The target is a putative gamma-glutamylcyclotransferase from Subdoligranulum sp. APC924/74.

Target sequence: MNNRPVFVYGTLMTGQCADNRLEGAVFAGPARLDGYALYDLGRYPGIVAQPGGTVWGELWYTDDQTVEQMDLYEEEGSLYRRSPVRVLCGGTLREAEAYVYLHEVQGEPWTERWHAR

Starting antibody Fv, numbered sequentially along each chain: VH: DVQLQESGPSLVKPSQTLSLTCSVTGDSISKRQWSWIRKFPGNRLEYMGYVSQDGDTYYNPSLKSRISITRDTSKNQYYLDLNSVTTEDTATYYCANRAGLYWGQGTLVTVSA VL: DIVLTQSPATLSVTPGNSVSLSCRASQSIKDYLHWYQQKSHESPRLLIKFASRLMSGIPSRFSGSGSGTDFTLSINSVETEDFGMYFCQQTKNNLWTFGGGTKLEIK

Structure prediction before any mutation:
């Protein structure tokens, strides 16, 4: 049952190195998360709360089992925390969960959709 | 399925360096963060530190000048070195992923003259 | 250092009864509190993370509650496989600390 909305912004996005972890999920569309800023952390990005910030990503509907696998992949609890957010998708503000980075960030935030180098 | 196993000496003399290896199977160590935790007699647990996916380390300040955590991705192993041990370092040592989902069986290391 | 104080140190219970284990933090840790079980001759097993989130595969008779400084692990209708040590752990700051543990034993 695909009742778990997740907002992805990094390696889990369509065309990125871990996108196969959302196989079987329902793609809702491109999405925007306000109030957060995205930082490139080298091999992967992270988002942190930042007033005025914007993060570009995707909204997906998935299930409990996939969220459990995503938690393992993201090392939820140590590297990221799965946190409630609201995202703009298709002109509608939708409730979702996103992986928020738990450590300090440096440099300038990205202003566009993240991509691995 | 991810499995961890500690190996190393069970007896170390005071002032020597305690060196342990954690061998990991079922996953690449370059994909996760890896910790050492120890359990003293009397059941007190102490988080010793970790090595990140990128090779960065964090050490418990109480151990900062004595501890080193390193890894060898080609052998899929990571290591603990604890210098200048005393009998107060006698404990069961565990390797684990940082999120706490996968643990080794633990290895008792006794520090004794 | 954030100190976690667990009480009681030992809890004797007859199987089928319910118990609550306490963990108190020396300062607020919000909900960055996790519970582990360790049975004799076994490694620790993560039961609950973020105070109340039950890990997959852990029986529903386990539950966690609390935030800030006071936290509780509850076990409804204790079963014989539940006996052992229980530790709380905080991850609010970089120096992760554990509580002293509660031994759950058969009465």

All structures and effects described here are computed predictions and may not reflect real binding.

## Mutant 1

L:Asp31→Glu lengthens a CDR-L1 residue that forms a salt bridge with Arg81 (H: and L: mark the antibody's heavy and light chains; target residues have no prefix). The resulting binder is predicted to be much looser than the parent sequence, and cannot be placed confidently on the target. Since the charge is preserved, side-chain length probably matters.

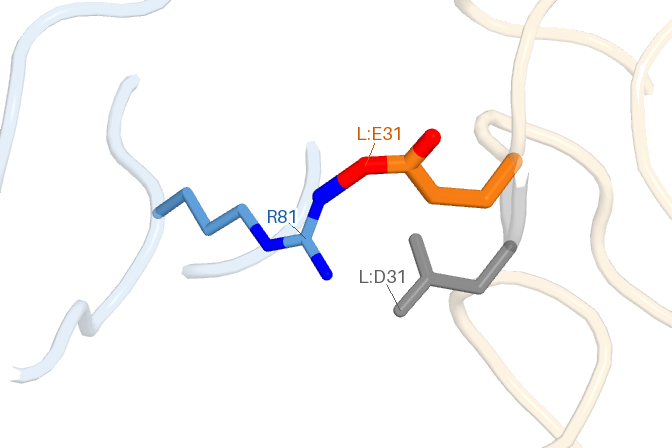
L:Asp31→Glu near Arg81, with the old side chain gray, the new one orange and target residues blue. Here and below, any dashes link polar atoms that lie close in one sampled model; the description keeps to bonds found in a majority of the models.

## Mutant 2

H:Tyr102→Phe accompanies L:Phe50→Asp, L:Arg53→Glu and L:Ser56→Thr. H:Tyr102 grazes Leu72; in CDR-L2, L:Phe50 rests on Gly77 and Arg81, L:Arg53 pairs with Glu76, and L:Ser56 hydrogen-bonds to Glu68. Relative to the parent sequence, these substitutions greatly weaken the predicted association. No reliable pose emerges, but the new acids may repel Glu76.

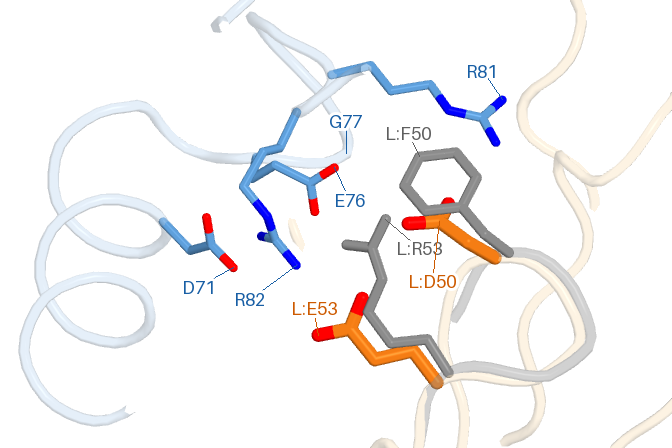
L:Arg53→Glu and L:Phe50→Asp, overlaid on the parent pose, near Glu76, Gly77 and Arg81.

## Mutant 3

H:Arg32→Lys alters a CDR-H1 residue that hydrogen-bonds to the Leu72 backbone and packs against Glu75. L:Asp31→Ser, L:Arg53→Tyr and L:Ser56→Asp change the partners of Arg81, Glu76 and Glu68. This variant loses much of its predicted affinity. Its placement is uncertain, though forfeited salt bridges could contribute.

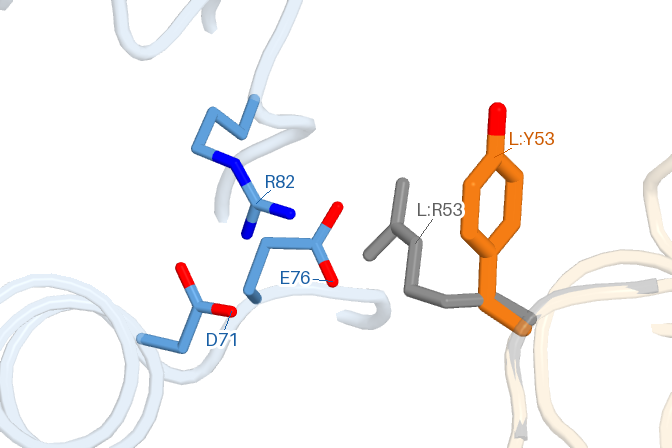
L:Arg53→Tyr, overlaid on the parent pose, near Asp71, Glu76 and Arg82.

## Mutant 4

H:Tyr50→His changes a CDR-H2 residue with no steady target contact. The result is a far looser predicted binder than the parent sequence. Its pose is unresolved, and the contacts do not explain the loss.

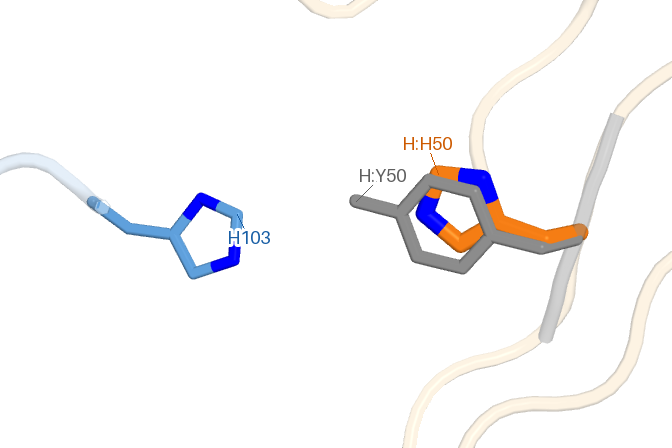
H:Tyr50→His, overlaid on the parent pose, near His103.

## Mutant 5

H:Tyr102→Phe, L:Tyr32→Trp, L:Arg53→Lys and L:Ser56→Lys change residues that meet Leu72, Leu102, Glu76 and Glu68, respectively. Together they sharply weaken the modelled association. No dependable pose identifies the cause, and keeping a positive charge opposite Glu76 does not suffice in this combination.

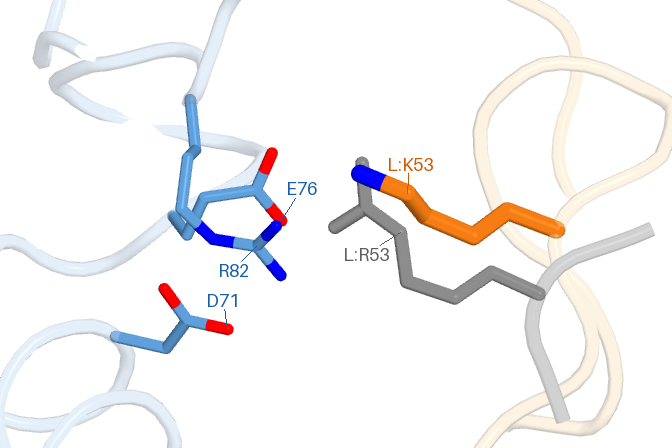
L:Arg53→Lys near Asp71, Glu76 and Arg82.

## Mutant 6

H:Ala99→His enlarges a CDR-H3 residue that lightly brushes Glu75, Glu76 and Ser78. The variant suffers a large drop in predicted affinity and has no well-defined pose. A ring may be too bulky this close to the target loop.

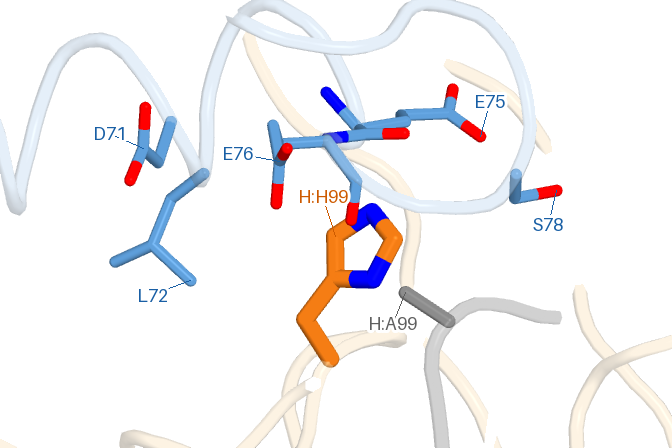
H:Ala99→His near Glu75, Glu76 and Ser78.

## Mutant 7

H:Gln33→Met changes a CDR-H1 residue that packs against Glu75 and bonds to it through its own backbone. H:Ala99→Asn, L:Asp31→Glu and L:Phe50→Ser alter residues facing the same loop and Arg81. The mutant is expected to bind far more loosely than the parent sequence. Its placement is unclear, and L:Asp31→Glu, unfavorable alone, may be enough to explain this.

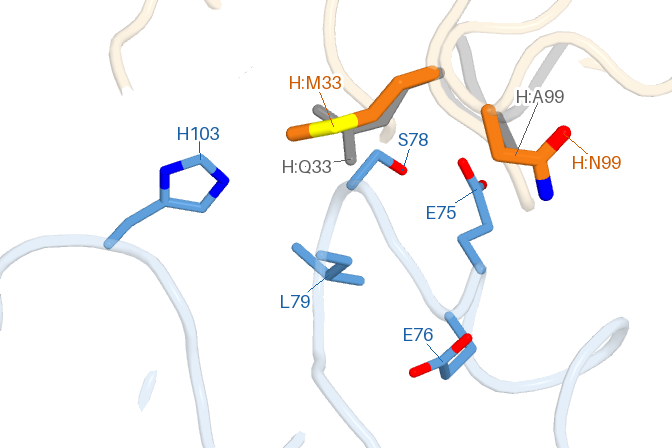
H:Gln33→Met and H:Ala99→Asn, overlaid on the parent pose, near Glu75, Ser78 and Leu79.

## Mutant 8

H:Tyr50→Thr is combined with H:Gln53→Leu, H:Arg98→Tyr and L:Asp31→Met. H:Gln53 in CDR-H2 hydrogen-bonds to Tyr44, H:Arg98 in CDR-H3 lies against Ser78, and L:Asp31 pairs with Arg81. The set strongly weakens the computed association, leaving no trustworthy pose. Leucine and methionine cannot reproduce the polar bonds they replace, which may contribute.

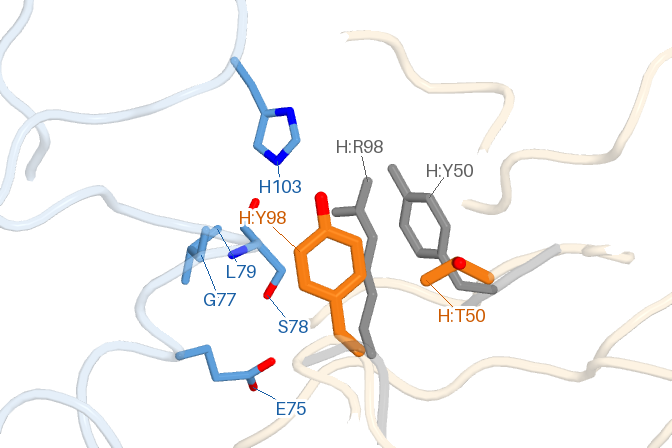
H:Arg98→Tyr and H:Tyr50→Thr, overlaid on the parent pose, near Ser78, Leu79 and His103.

## Mutant 9

L:Phe50→His replaces the ring lying against Gly77 and Arg81. The variant loses considerable predicted affinity, and its position on the target is uncertain. The smaller, more polar ring probably covers this patch less well.

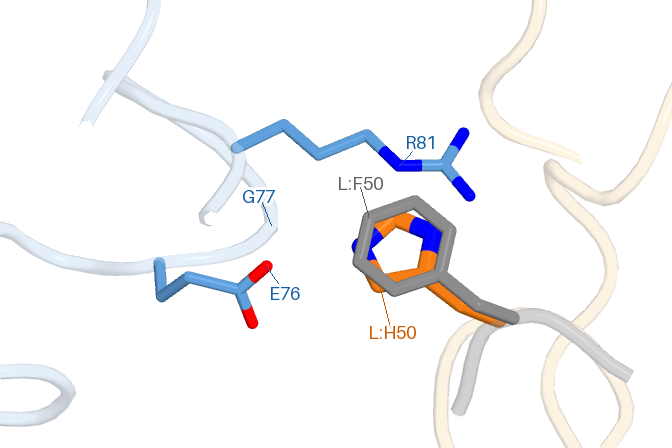
L:Phe50→His, overlaid on the parent pose, near Glu76, Gly77 and Arg81.

## Mutant 10

H:Arg32→Ile and H:Leu101→Trp change residues contacting Leu72, while L:Arg53→Asn and L:Ser56→Asp change the partners of Glu76 and Glu68. The resulting binder is modelled as much looser than the parent sequence. No firm pose is found; removing arginines and adding an acid plausibly suits this acidic surface poorly.

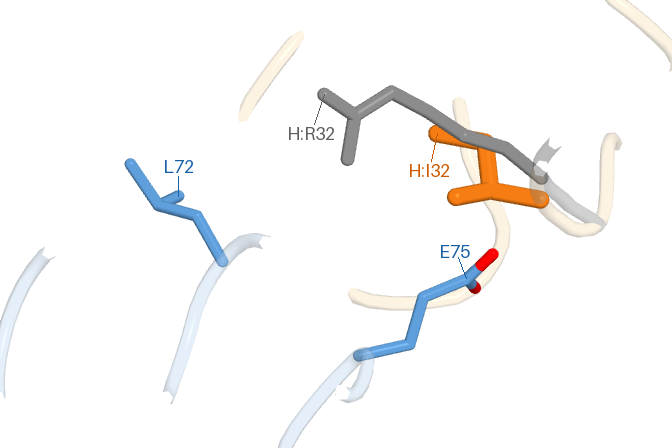
H:Arg32→Ile, overlaid on the parent pose, near Leu72 and Glu75.

## Mutant 11

H:Lys31→Gly and H:Arg32→Pro alter CDR-H1 beside Glu75. H:Asp54→Gln removes a CDR-H2 salt bridge with Arg43, and L:Tyr32→Gln removes a ring packed against Leu102. These substitutions weaken the predicted association relative to the parent sequence. The pose is unreliable and no single cause is isolated, although glycine and proline could reshape CDR-H1.

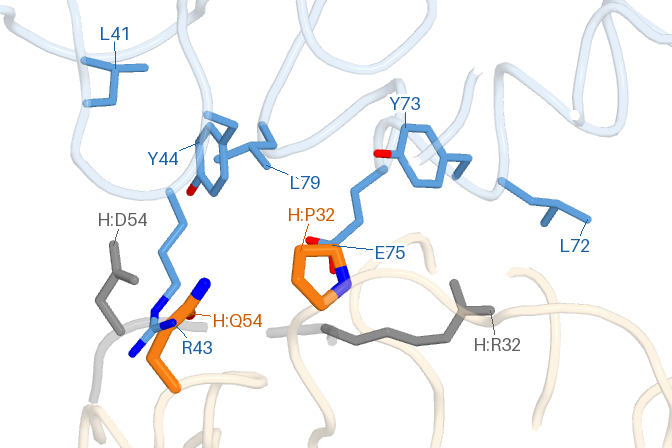
H:Arg32→Pro and H:Asp54→Gln near Arg43, Leu72 and Glu75.

## Mutant 12

H:Asp54→Gly removes only the side chain paired with Arg43. The variant loses predicted affinity and lacks a settled pose. Glycine offers no replacement polar side chain and may also loosen CDR-H2.

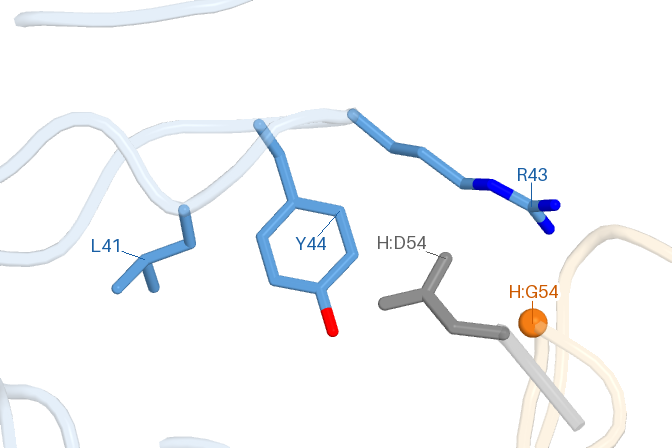
H:Asp54→Gly near Leu41, Arg43 and Tyr44.

## Mutant 13

H:Gln33→Asn, H:Tyr102→Thr, L:Asp31→Gly and L:Ser56→Leu change residues meeting Glu75, Leu72, Arg81 and Glu68, respectively. The outcome is a much looser predicted binder than the parent sequence. New contacts cannot be assigned, but the light-chain substitutions give up polar bonds that may be important.

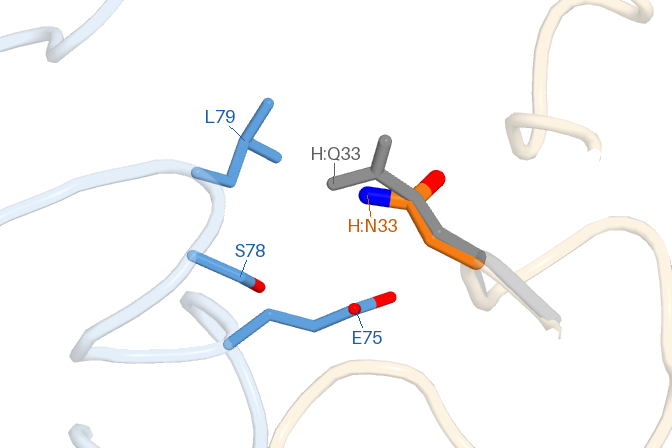
H:Gln33→Asn, overlaid on the parent pose, near Glu75, Ser78 and Leu79.

## Mutant 14

H:Asp54→Tyr changes the partner of Arg43, while L:Tyr32→Asn, L:Phe50→Ala and L:Arg53→Gly shrink residues touching Leu102, Gly77, Arg81 and Glu76. The combination greatly weakens the expected association. No credible pose results, possibly because so much light-chain contact surface is removed.

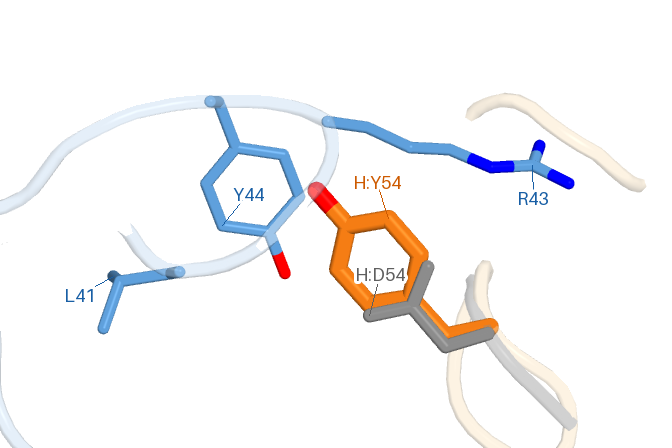
H:Asp54→Tyr, overlaid on the parent pose, near Leu41, Arg43 and Tyr44.

## Mutant 15

H:Leu101→Glu puts a charge in a CDR-H3 position packed against Leu72. L:Tyr32→His and L:Phe50→Leu replace the rings on Leu102, Gly77 and Arg81, and L:Thr91→Ala trims a CDR-L3 residue grazing Gly77. The variant loses much of its computed affinity. Its placement is doubtful; poorer hydrophobic packing is one possible cause.

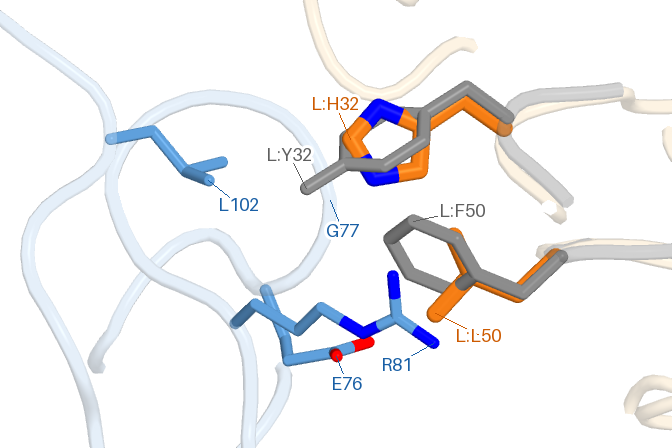
L:Phe50→Leu and L:Tyr32→His, overlaid on the parent pose, near Gly77, Arg81 and Leu102.

## Mutant 16

H:Gln53→Tyr replaces the amide that hydrogen-bonds to Tyr44. The resulting binder is predicted to be looser than the parent sequence, with an uncertain pose. A rigid ring may be unable to reproduce the glutamine's bonding geometry.

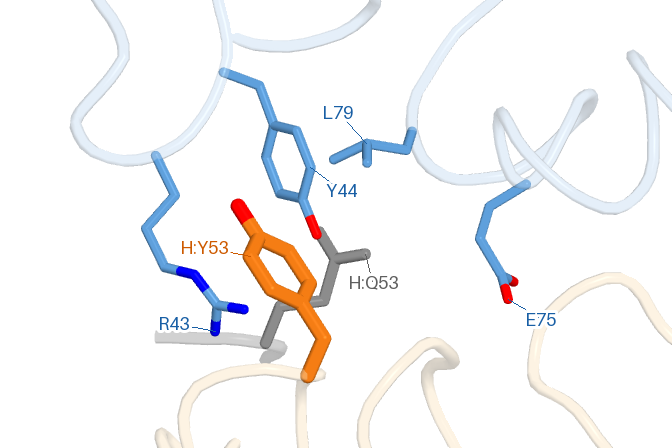
H:Gln53→Tyr near Arg43, Tyr44 and Leu79.

## Mutant 17

L:Phe50→Trp enlarges the ring resting on Gly77 and Arg81. Relative to the parent sequence, which is still the starting design, it strengthens the predicted association and is carried forward.

Tryptophan keeps that packing, reaches Leu102 and hydrogen-bonds to Glu76, although H:Leu101 no longer packs against Leu72. The indole probably suits this patch because it combines a broad, flat face with a hydrogen-bond donor. Histidine can also donate, but offers less surface.

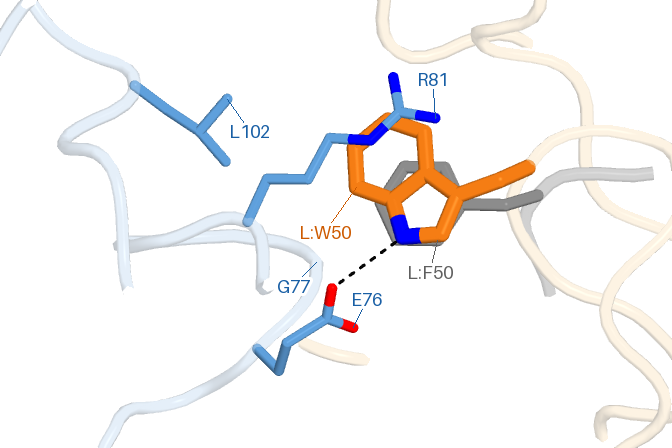
L:Phe50→Trp near Glu76, Gly77, Arg81 and Leu102.

## Mutant 18

H:Ser30→Ile, H:Gln33→Glu, H:Asp54→Gln and H:Arg98→Ala are added to the new parent sequence. H:Ser30 grazes Arg43, H:Gln33 bonds to Glu75 through its backbone, H:Asp54 pairs with Arg43, and H:Arg98 packs against Ser78. The variant gains greatly in predicted affinity, and all four substitutions are kept.

H:Glu33 retains the backbone bond, adds hydrogen bonds to Ser78, His103 and the Leu79 backbone, and packs against those residues. H:Gln54 trades the salt bridge for a hydrogen bond to the Leu41 backbone. H:Ile30 still only grazes Arg43, and H:Ala98 lightly touches Glu75 and Ser78. Elsewhere, H:Tyr50 now packs against His103, H:Asn97 hydrogen-bonds to Glu75, and H:Ala99 settles against Gly77.

The carboxylate seems well matched to the nearby hydrogen-bond donors, and removing the bulky arginine may let the target loop sit closer. No substitution is isolated, however, and H:Asp54→Gln also appears in the unfavorable mutant 11.

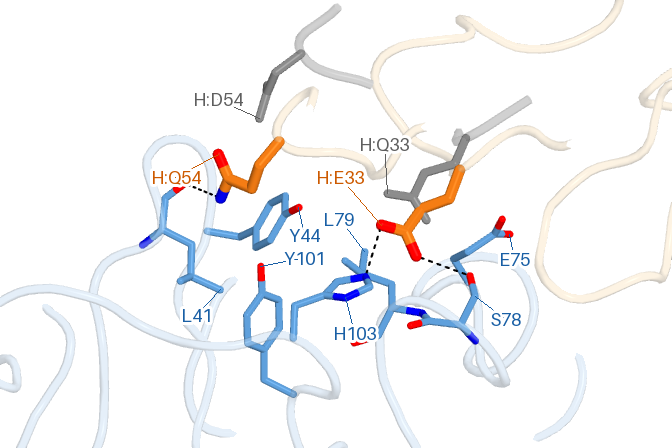
H:Gln33→Glu and H:Asp54→Gln near Leu41, Ser78, Leu79 and His103.

## What the predictions favor

Mutant 18 is the best design overall, with a confidently modelled interface and much stronger predicted binding than the starting design.

Final sequence: VH: DVQLQESGPSLVKPSQTLSLTCSVTGDSIIKREWSWIRKFPGNRLEYMGYVSQQGDTYYNPSLKSRISITRDTSKNQYYLDLNSVTTEDTATYYCANAAGLYWGQGTLVTVSA VL: DIVLTQSPATLSVTPGNSVSLSCRASQSIKDYLHWYQQKSHESPRLLIKWASRLMSGIPSRFSGSGSGTDFTLSINSVETEDFGMYFCQQTKNNLWTFGGGTKLEIK

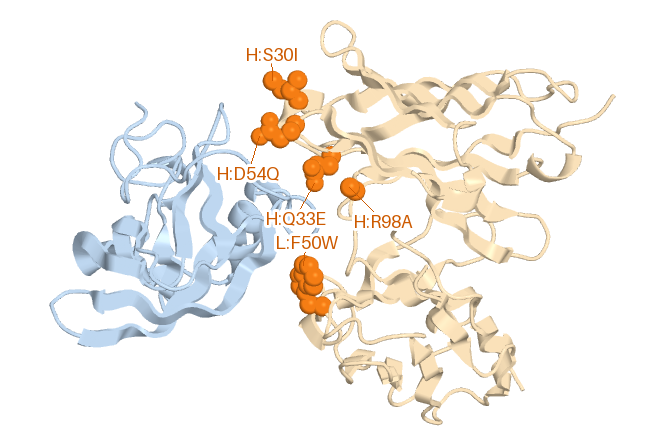
The final complex, with the target pale blue, the binder pale orange and side chains that differ from the start as orange spheres.

The predictions favor a binder that surrounds the target loop from Glu75 to Leu79. Basic side chains meet its acids: H:Arg32 pairs with Glu75, and L:Lys49 and L:Arg53 pair with Glu76. L:Arg53 also bonds to the Arg82 backbone, despite the like charges of Arg81 and Arg82 nearby. A large aromatic donor, L:Trp50, covers Gly77 and Arg81, the short acid L:Asp31 pairs with Arg81, and L:Trp96 lies against Ser78.

On the heavy chain, the favored combination has H:Glu33 bonding to Ser78, Leu79 and His103, H:Tyr50 against His103, H:Asn97 bonding to Glu75, and small residues at H:98 and H:99. Polar side chains secure the edges, with H:Gln53 at Tyr44, H:Gln54 at the Leu41 backbone and L:Ser56 at Glu68. The Arg43 salt bridge appears dispensable in this setting.

Single substitutions argue against lengthening L:Asp31, placing histidine at L:50, H:50 or H:99, and using tyrosine at H:53 or glycine at H:54. Removing the basic residues facing Glu75 and Glu76 also looks unfavorable, although that evidence comes only from combined substitutions.